The target is an antibiotic biosynthesis monooxygenase from Exiguobacterium.

Target sequence: MIQLIARIKAHPGQAEQLAHVIEGVILPSRAESGCLTYQAHRAKNDTHVFYFYEQWRDQKAFDDHVASAHYQTYRTDSANLVSDRSLTFLQDVSK

Starting nanobody, numbered sequentially along the chain: EVQLVESGGGLVKPGGSLRLSCAASGFTFSILAMAWFRQAPGKEREFVSAIKRSGSTYYADSVKGRFTISRDNAKNSLYLQMNSLRAEDTAVYYCAASIADGLLVRLKGFYDYWGQGTLVTVSS

Predicted structure:
């Protein structure tokens, strides 16, 4: 299982545009057969910060997501809106 | 997770050369788009060069013909050969990586991972 958090911060004045772009990638990503979890949230204390929490069946499922048209469109449309981006792959603490 | 560590910075005279290295770990290096950015004091971080997973290369106009980006997938390393260095090339140089494949490699918002930077000083 591939599990990650993505953190994405909008440039000043771009938060609503970024929210719109993020909204457009949610349903197509959840529709992928390899998607176990796909959640997008906005930070309460900073309206310019967004988080994705994602779980994919395996590495192939995640690679297929990254190669998908909806993911590529999301990265293209968000690139000008984002001031900071990071990905953190996760491991369960409980095993 | 990807960790990026830059090295090879230092003091060099105008007209000189330096080779920067970026060691990557924690992910399959060959599938990453990789880039160099730089930040001079009091300025925003600016694009220098990128290399896509396909091997296609991109350069800022200010460095074209002087800088060469390359990668060695066997060593999980990214390189920047900097020739004919000028005072205006003085900056902290950052290695960056993206899991995405696309045309917007010049934008810092395209990259998911960043190194801590290595200082290049070009001074007489």
């Amino acid at each position: 299982m591939i599990q990650l958090i993505a953190r994405i911060k909008a440039h000043p004045g771009q938060a609503e545009q970024l929210a719109h772009v993020i909204e457009g990638v949610i349903l197509p990503s959840r529709a992928e057969s390899g998607c176990l979890t796909y959640q997008a949230h906005r930070a309460k204390n900073d309206t310019h910060v967004f988080y994705f929490y994602e779980q994919w069946r395996d590495q192939k499922a995640f690679d297929d997501h990254v190669a998908s048209a909806h993911y590529q469109t999301y990265r293209t449309d968000s690139a000008n809106l984002v001031s900071d981006r990071s990905l953190t792959f996760l491991q369960d603490v409980s095993k | 997770e990807v960790q990026l560590v830059e090295s090879g910075g230092g003091l060099v005279k105008p007209g000189g050369s330096l080779r920067l290295s970026c060691a990557a770990s924690g992910f399959t290096f060959s599938i990453l788009a990789m880039a160099w950015f730089r930040q001079a004091p009091g300025k925003e971080r600016e694009f220098v060069s990128a290399i896509k997973r396909s091997g296609s290369t991109y350069y800022a106009d200010s460095v074209k013909g002087r800088f060469t980006i390359s990668r060695d997938n066997a060593k999980n390393s990214l390189y920047l050969q900097m020739n004919s260095l000028r005072a205006e090339d003085t900056a902290v140089y950052y290695c960056a990586a993206s899991i995405a494949d696309g045309l917007l490699v010049r934008l810092k918002g395209f990259y998911d991972y960043w190194g801590q930077g290595t200082l290049v000083t070009v001074s007489s």

All structures and binding effects described here come from computation, with no measurement behind them.

## Design 1: Phe110Tyr

Phe110Tyr, in CDR3 of the starting nanobody, leaves the modelled interface about the same. Both residues hydrogen bond to target Arg75 through their backbone, and the added hydroxyl finds no partner on the target. The starting sequence remains the template, the best design so far and the one on which the next substitution is made.

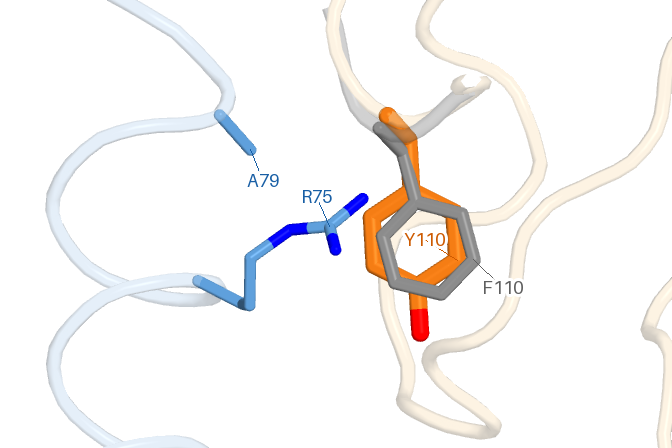
Phe110Tyr with target Arg75 and Ala79, showing the old side chain in gray, the new one in orange and target residues in blue. Here and below, any dashes link polar atoms that lie close in one sampled model; only those that persist from model to model count as bonds in the text.

## Design 2: Ser98Gln

With Ser98Gln in CDR3, the modelled interface deteriorates. The serine hydrogen bonds to target Arg75, whereas the glutamine variant cannot be placed on the target with confidence. Glutamine is also polar, but it may be too long for this space. Ser98 stays.

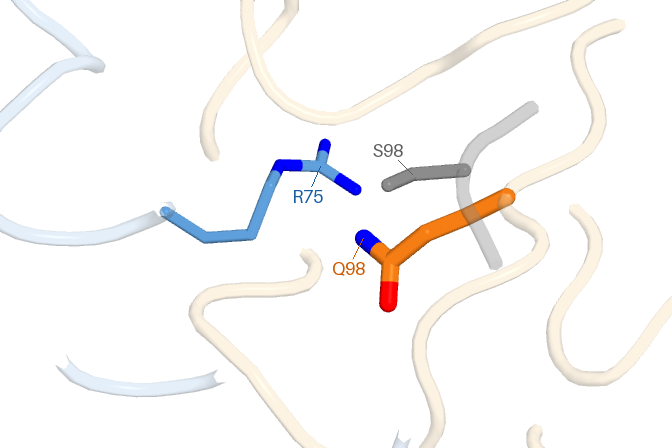
Ser98Gln with target Arg75.

## Design 3: Leu103Asp

The CDR3 substitution Leu103Asp improves the modelled interface. Neither residue holds a steady contact with the target, although binder Tyr113 gains a hydrogen bond to the backbone of target Leu87. The benefit is probably indirect: a charged group may suit a position facing water better than a hydrophobic one, letting the loop settle differently. Asp103 enters the template.

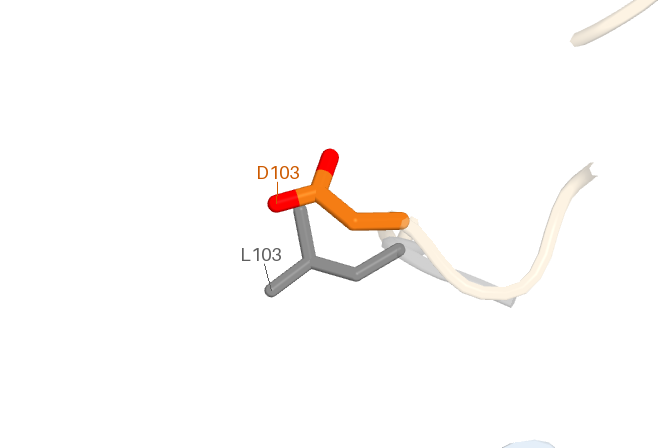
Leu103Asp, with no target residue near enough to draw.

## Design 4: Ala100Met

The modelled interface improves with Ala100Met, also in CDR3. Alanine packs only against target Arg75, while methionine reaches Tyr71 and Gln72 as well. Binder Ile99 loses its contact with target Phe62, but a long, flexible side chain lying along the target helix seems to more than repay that loss. Met100 is carried forward.

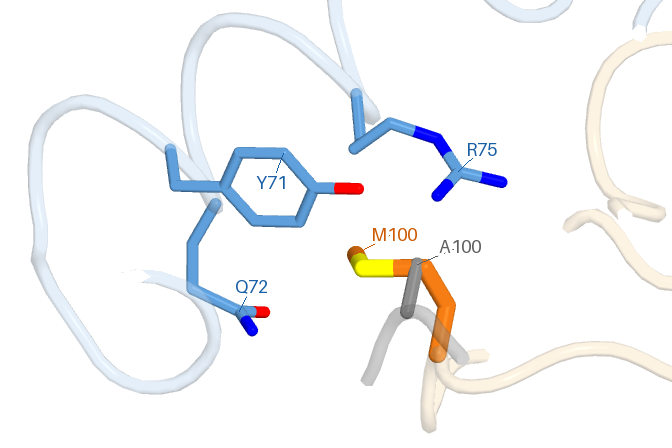
Ala100Met with target Tyr71, Gln72 and Arg75.

## Design 5: Phe110Asn

Phe110Asn puts a small amide in place of a CDR3 ring, and the modelled interface improves. The backbone hydrogen bond to target Arg75 persists, as it does with tyrosine, so the contacts do not explain the gain. They do suggest that this bond has no need of an aromatic side chain. The template takes on Asn110.

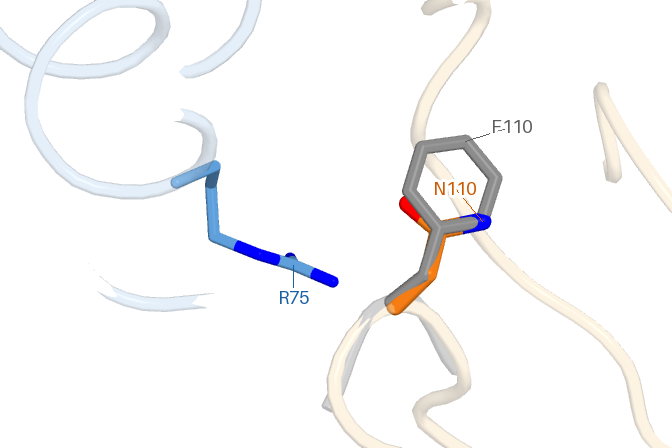
Phe110Asn beside target Arg75.

## Design 6: Tyr111Asp

When Tyr111Asp is made in CDR3, the modelled interface deteriorates sharply. The tyrosine only grazes target Arg75 and Arg85, yet the aspartate variant has no reliable predicted pose. Nearby arginines are evidently not enough to make an acidic residue useful, and the ring may instead be supporting the shape of the loop. The template keeps Tyr111.

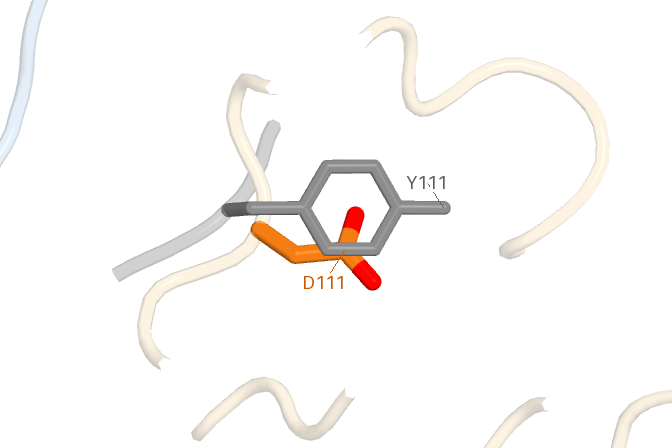
Tyr111Asp, with no target residue within drawing range.

## Design 7: Gly109Ser

Gly109Ser adds a side chain in CDR3, and the modelled interface deteriorates. Serine keeps the backbone hydrogen bond to target Arg85, adds a hydrogen bond to the backbone of target Ala79 and packs against target Val82. Elsewhere, however, binder Phe29, Leu104 and Leu107 lose their packing with target Phe89, Thr76 and Asn80, respectively. Making room for serine appears to shift the binder at a cost greater than the local gain. Gly109 is retained.

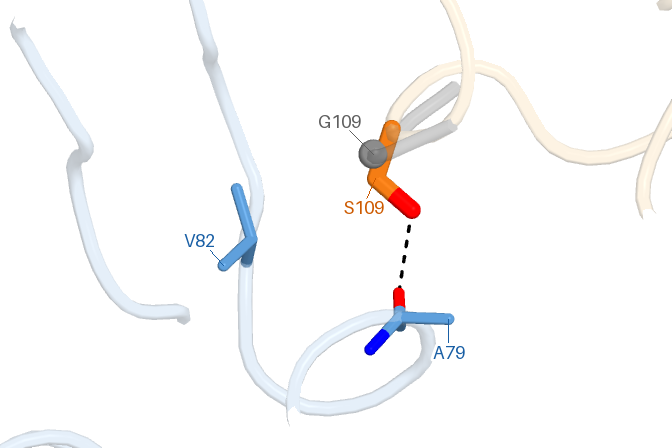
Gly109Ser with target Ala79 and Val82.

## Design 8: Met100Leu

The modelled interface deteriorates under Met100Leu in CDR3. Leucine still packs against target Arg75 but gives up methionine's contacts with target Tyr71 and Gln72. Both side chains are hydrophobic, so the difference probably lies in shape, as leucine is branched and has less reach. Met100 stays in the template.

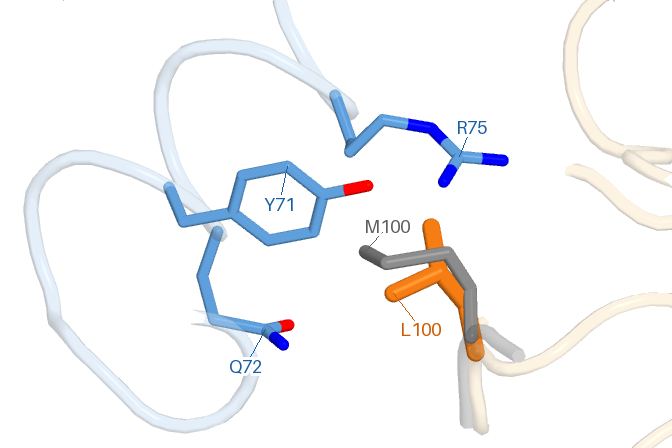
Met100Leu with target Tyr71, Gln72 and Arg75.

## Design 9: Phe29Ser

In CDR1, Phe29Ser improves the modelled interface. The phenylalanine packs against target Phe89, while serine makes no lasting target contact and the binder's framework residue Glu1 meets Phe89 instead. Removing the bulky ring may let the N-terminus sit more comfortably against the target, though this exchange of contacts does not clearly account for the gain. Ser29 joins the template.

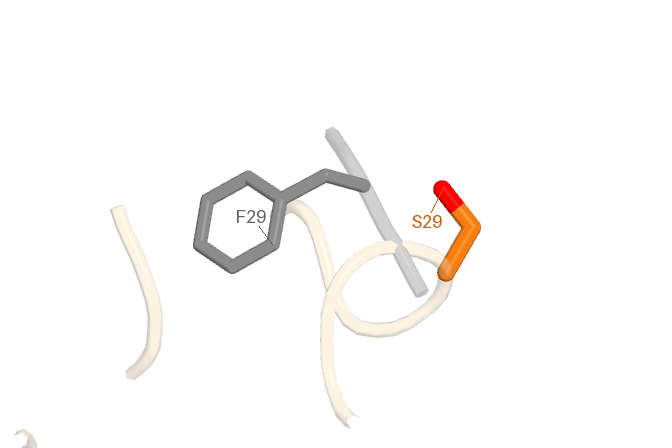
Phe29Ser, with the old binder laid onto the new pose and no target residue close enough to draw.

## Design 10: Ile99Leu

Ile99Leu, a swap of isomers in CDR3, makes little difference to the modelled interface. The side chain keeps target Val66 and trades target Tyr71 for Phe62. Binder Phe27 gains packing with target Gln59, and binder Asp112 gains a salt bridge to target Arg85, while binder Gly109 loses its backbone hydrogen bond to that arginine. The gains and losses seem to cancel, and the template keeps Ile99.

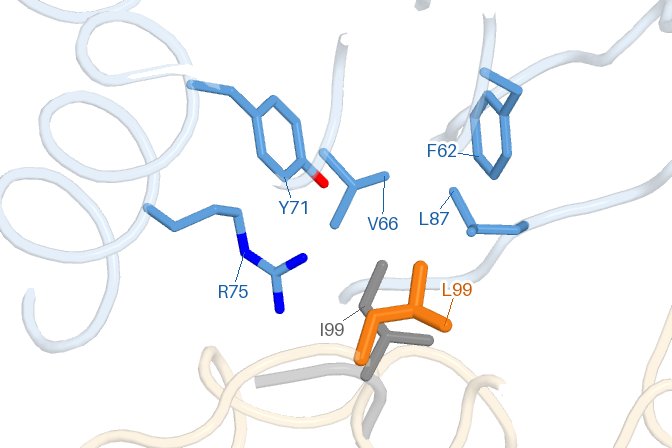
Ile99Leu among target Phe62, Val66, Tyr71, Arg75 and Leu87.

## Design 11: Tyr111Ile

With Tyr111Ile in CDR3, the modelled interface deteriorates greatly. Tyrosine brushes target Arg75 and Arg85, and isoleucine brushes only Arg85. Binder Asn110 picks up packing with target Ala79, while binder Leu107 loses target Asn80. These shifts suggest a rearranged loop. Since both a charged and an aliphatic replacement fare poorly, the flat ring itself may be what matters. Tyr111 stays.

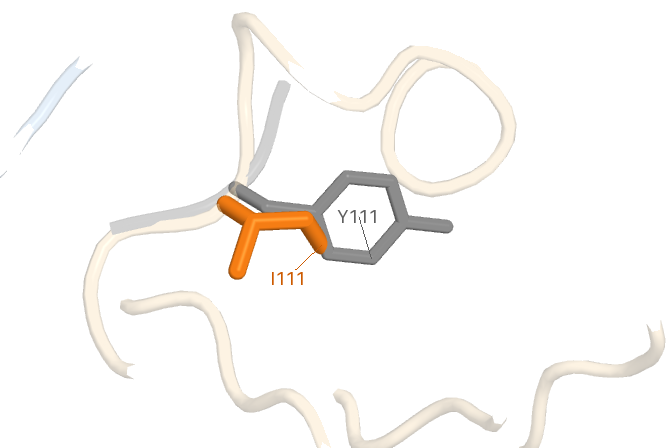
Tyr111Ile, with no target residue near enough to appear.

## Design 12: Asp101Ser

The modelled interface holds roughly steady after Asp101Ser. Neither side chain at this CDR3 position keeps a contact with the target, which suggests that the negative charge contributes little to the interface. The template continues with Asp101.

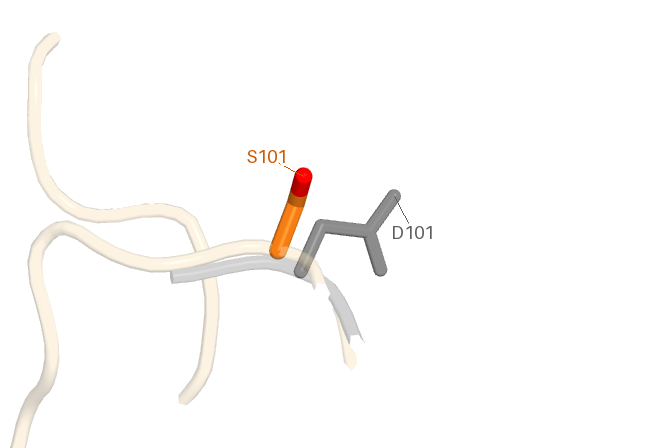
Asp101Ser, with no target residue close enough to show.

## Design 13: Tyr111Phe

Tyr111Phe removes a hydroxyl from CDR3 and leaves the modelled interface essentially unchanged. Phenylalanine makes the same glancing contact with target Arg75 and Arg85 as tyrosine. Set beside the aspartate and isoleucine designs, this points to the aromatic ring as the useful feature, perhaps as a brace for the loop. The template retains Tyr111.

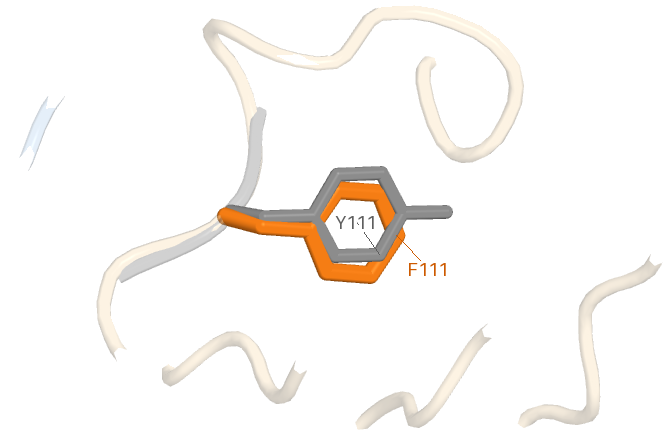
Tyr111Phe, with no target residue within drawing range.

## Design 14: Leu104Ile

Leu104Ile, in CDR3, causes the modelled interface to deteriorate. Leucine spans target Thr76 and Ala79, about a helical turn apart, whereas isoleucine reaches only Ala79. Branching next to the backbone leaves less bulk at the tip of the side chain, which may be why Thr76 is missed. Leu104 is kept.

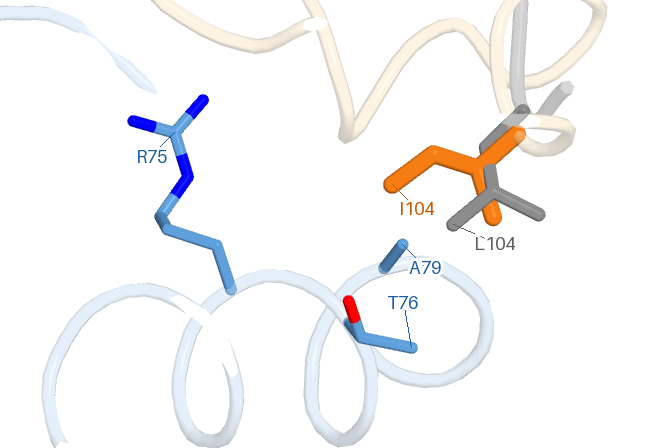
Leu104Ile with target Arg75, Thr76 and Ala79.

## Design 15: Leu104Val

Leu104Val shortens the same CDR3 side chain, and the modelled interface deteriorates. Like isoleucine, valine holds target Ala79 and loses Thr76. Binder Glu1 also parts from target Phe89. That both beta-branched residues miss the same contact supports the idea that this patch favors leucine's shape. The template is unchanged.

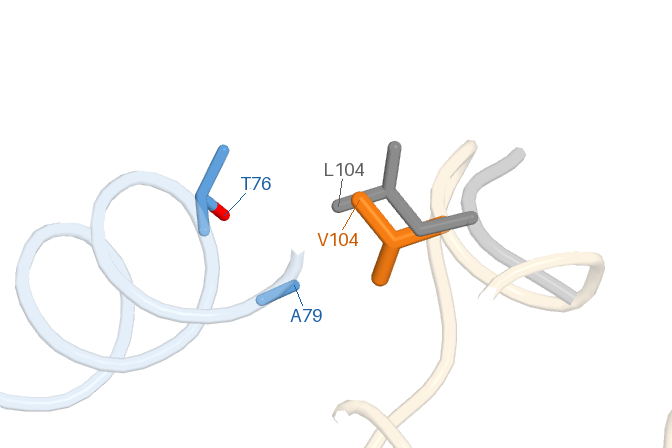
Leu104Val with target Thr76 and Ala79.

## Design 16: Asp112Tyr

The modelled interface deteriorates severely with Asp112Tyr in CDR3. The aspartate forms a salt bridge with target Arg75, packs against target Leu87 and shares a backbone-to-backbone hydrogen bond with it, engaging both helix and strand. No dependable pose emerges for the tyrosine variant. Lost charge and added bulk could each be responsible, and this substitution does not separate them. Asp112 stays.

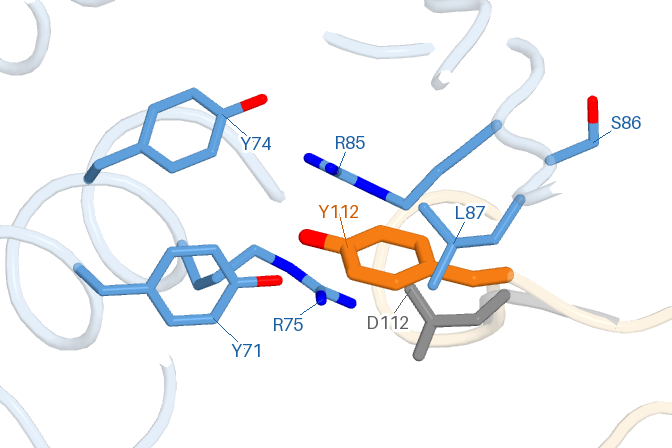
Asp112Tyr laid onto the earlier design's pose, with target Tyr71, Tyr74, Arg75, Arg85, Ser86 and Leu87.

## Design 17: Tyr113Thr

After Tyr113Thr, at the end of CDR3, the modelled interface deteriorates markedly. Tyrosine rests against Leu87 and Phe89 on a target strand, while threonine has no stable target contact. A broad ring can cover these hydrophobic side chains, and threonine is probably too short to reach them. The template keeps Tyr113.

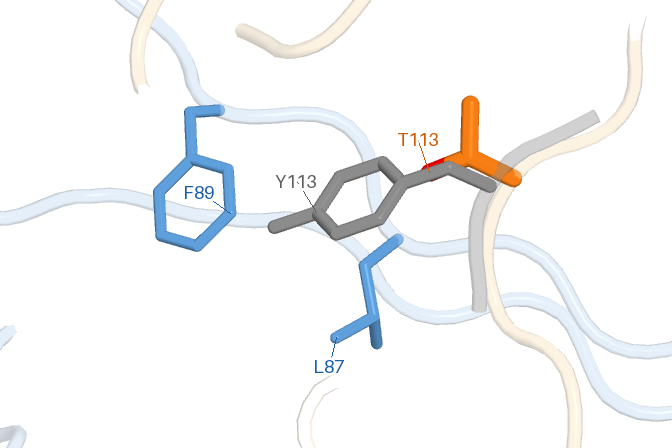
Tyr113Thr with target Leu87 and Phe89.

## Design 18: Met100Asp

Met100Asp brings another acidic residue into CDR3, and the modelled interface deteriorates steeply. Aspartate packs against target Arg75 without forming a salt bridge, and the contacts with target Tyr71 and Gln72 disappear. Binder Ile99 also loses target Val66. Leucine gives up the same direct contacts at a smaller cost, so the extra penalty may come from placing a charge in a packed site and disturbing its neighbor. Met100 is retained.

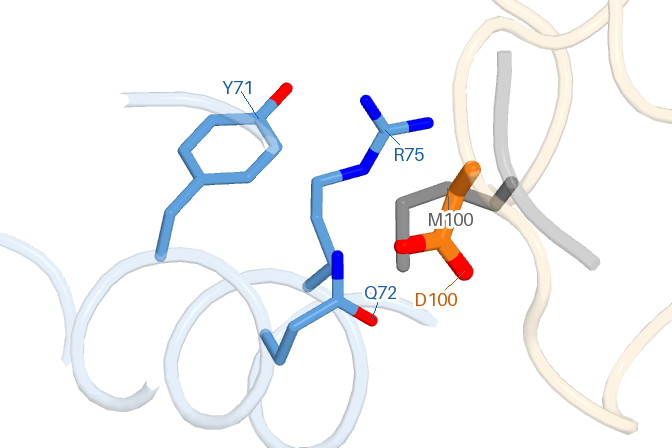
Met100Asp with target Tyr71, Gln72 and Arg75.

## The final template

The best design overall is design 9, which carries Phe29Ser/Ala100Met/Leu103Asp/Phe110Asn. Its modelled interface is greatly improved over the start, and is predicted with moderate confidence.

Final sequence: EVQLVESGGGLVKPGGSLRLSCAASGFTSSILAMAWFRQAPGKEREFVSAIKRSGSTYYADSVKGRFTISRDNAKNSLYLQMNSLRAEDTAVYYCAASIMDGDLVRLKGNYDYWGQGTLVTVSS

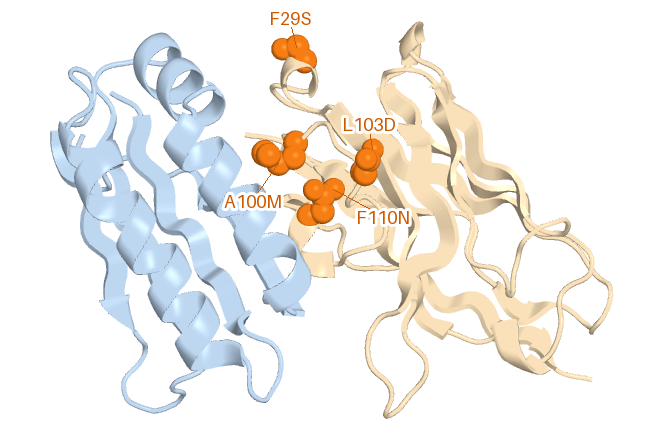
The whole final complex, with the target in pale blue, the binder in pale orange and side chains that differ from the start as orange spheres.

## What the target wants from a binder

The predictions favor a CDR3 that covers both the target's helical surface from Tyr71 to Asn80 and its strand from Ser83 to Phe89. On the helical side, they favor hydrophobic side chains with enough reach. Binder Met100 lies across target Tyr71, Gln72 and Arg75, and binder Leu104 spans target Thr76 and Ala79. Binder position 99 accepts either isoleucine or leucine against target Val66.

Toward the strand, the models favor binder Asp112, which pairs with target Arg75 and holds Leu87, and a large ring at binder Tyr113 over target Leu87 and Phe89. Binder positions 109 and 110 hydrogen bond through their backbones to target Arg85 and Arg75, with glycine and asparagine, respectively, the best of the residues tried. Binder Leu107, Lys108 and framework Trp114 also contact the target, but their preferences are untested.

Binder positions with little direct contact matter too. The predictions favor tyrosine or phenylalanine at 111, serine over phenylalanine at 29 and aspartate over leucine at 103, while 101 tolerates aspartate or serine. They disfavor lengthening Ser98 to glutamine, leucine or aspartate at 100, beta-branching at 104, serine at 109, tyrosine at 112, and loss of the ring at 111 or 113.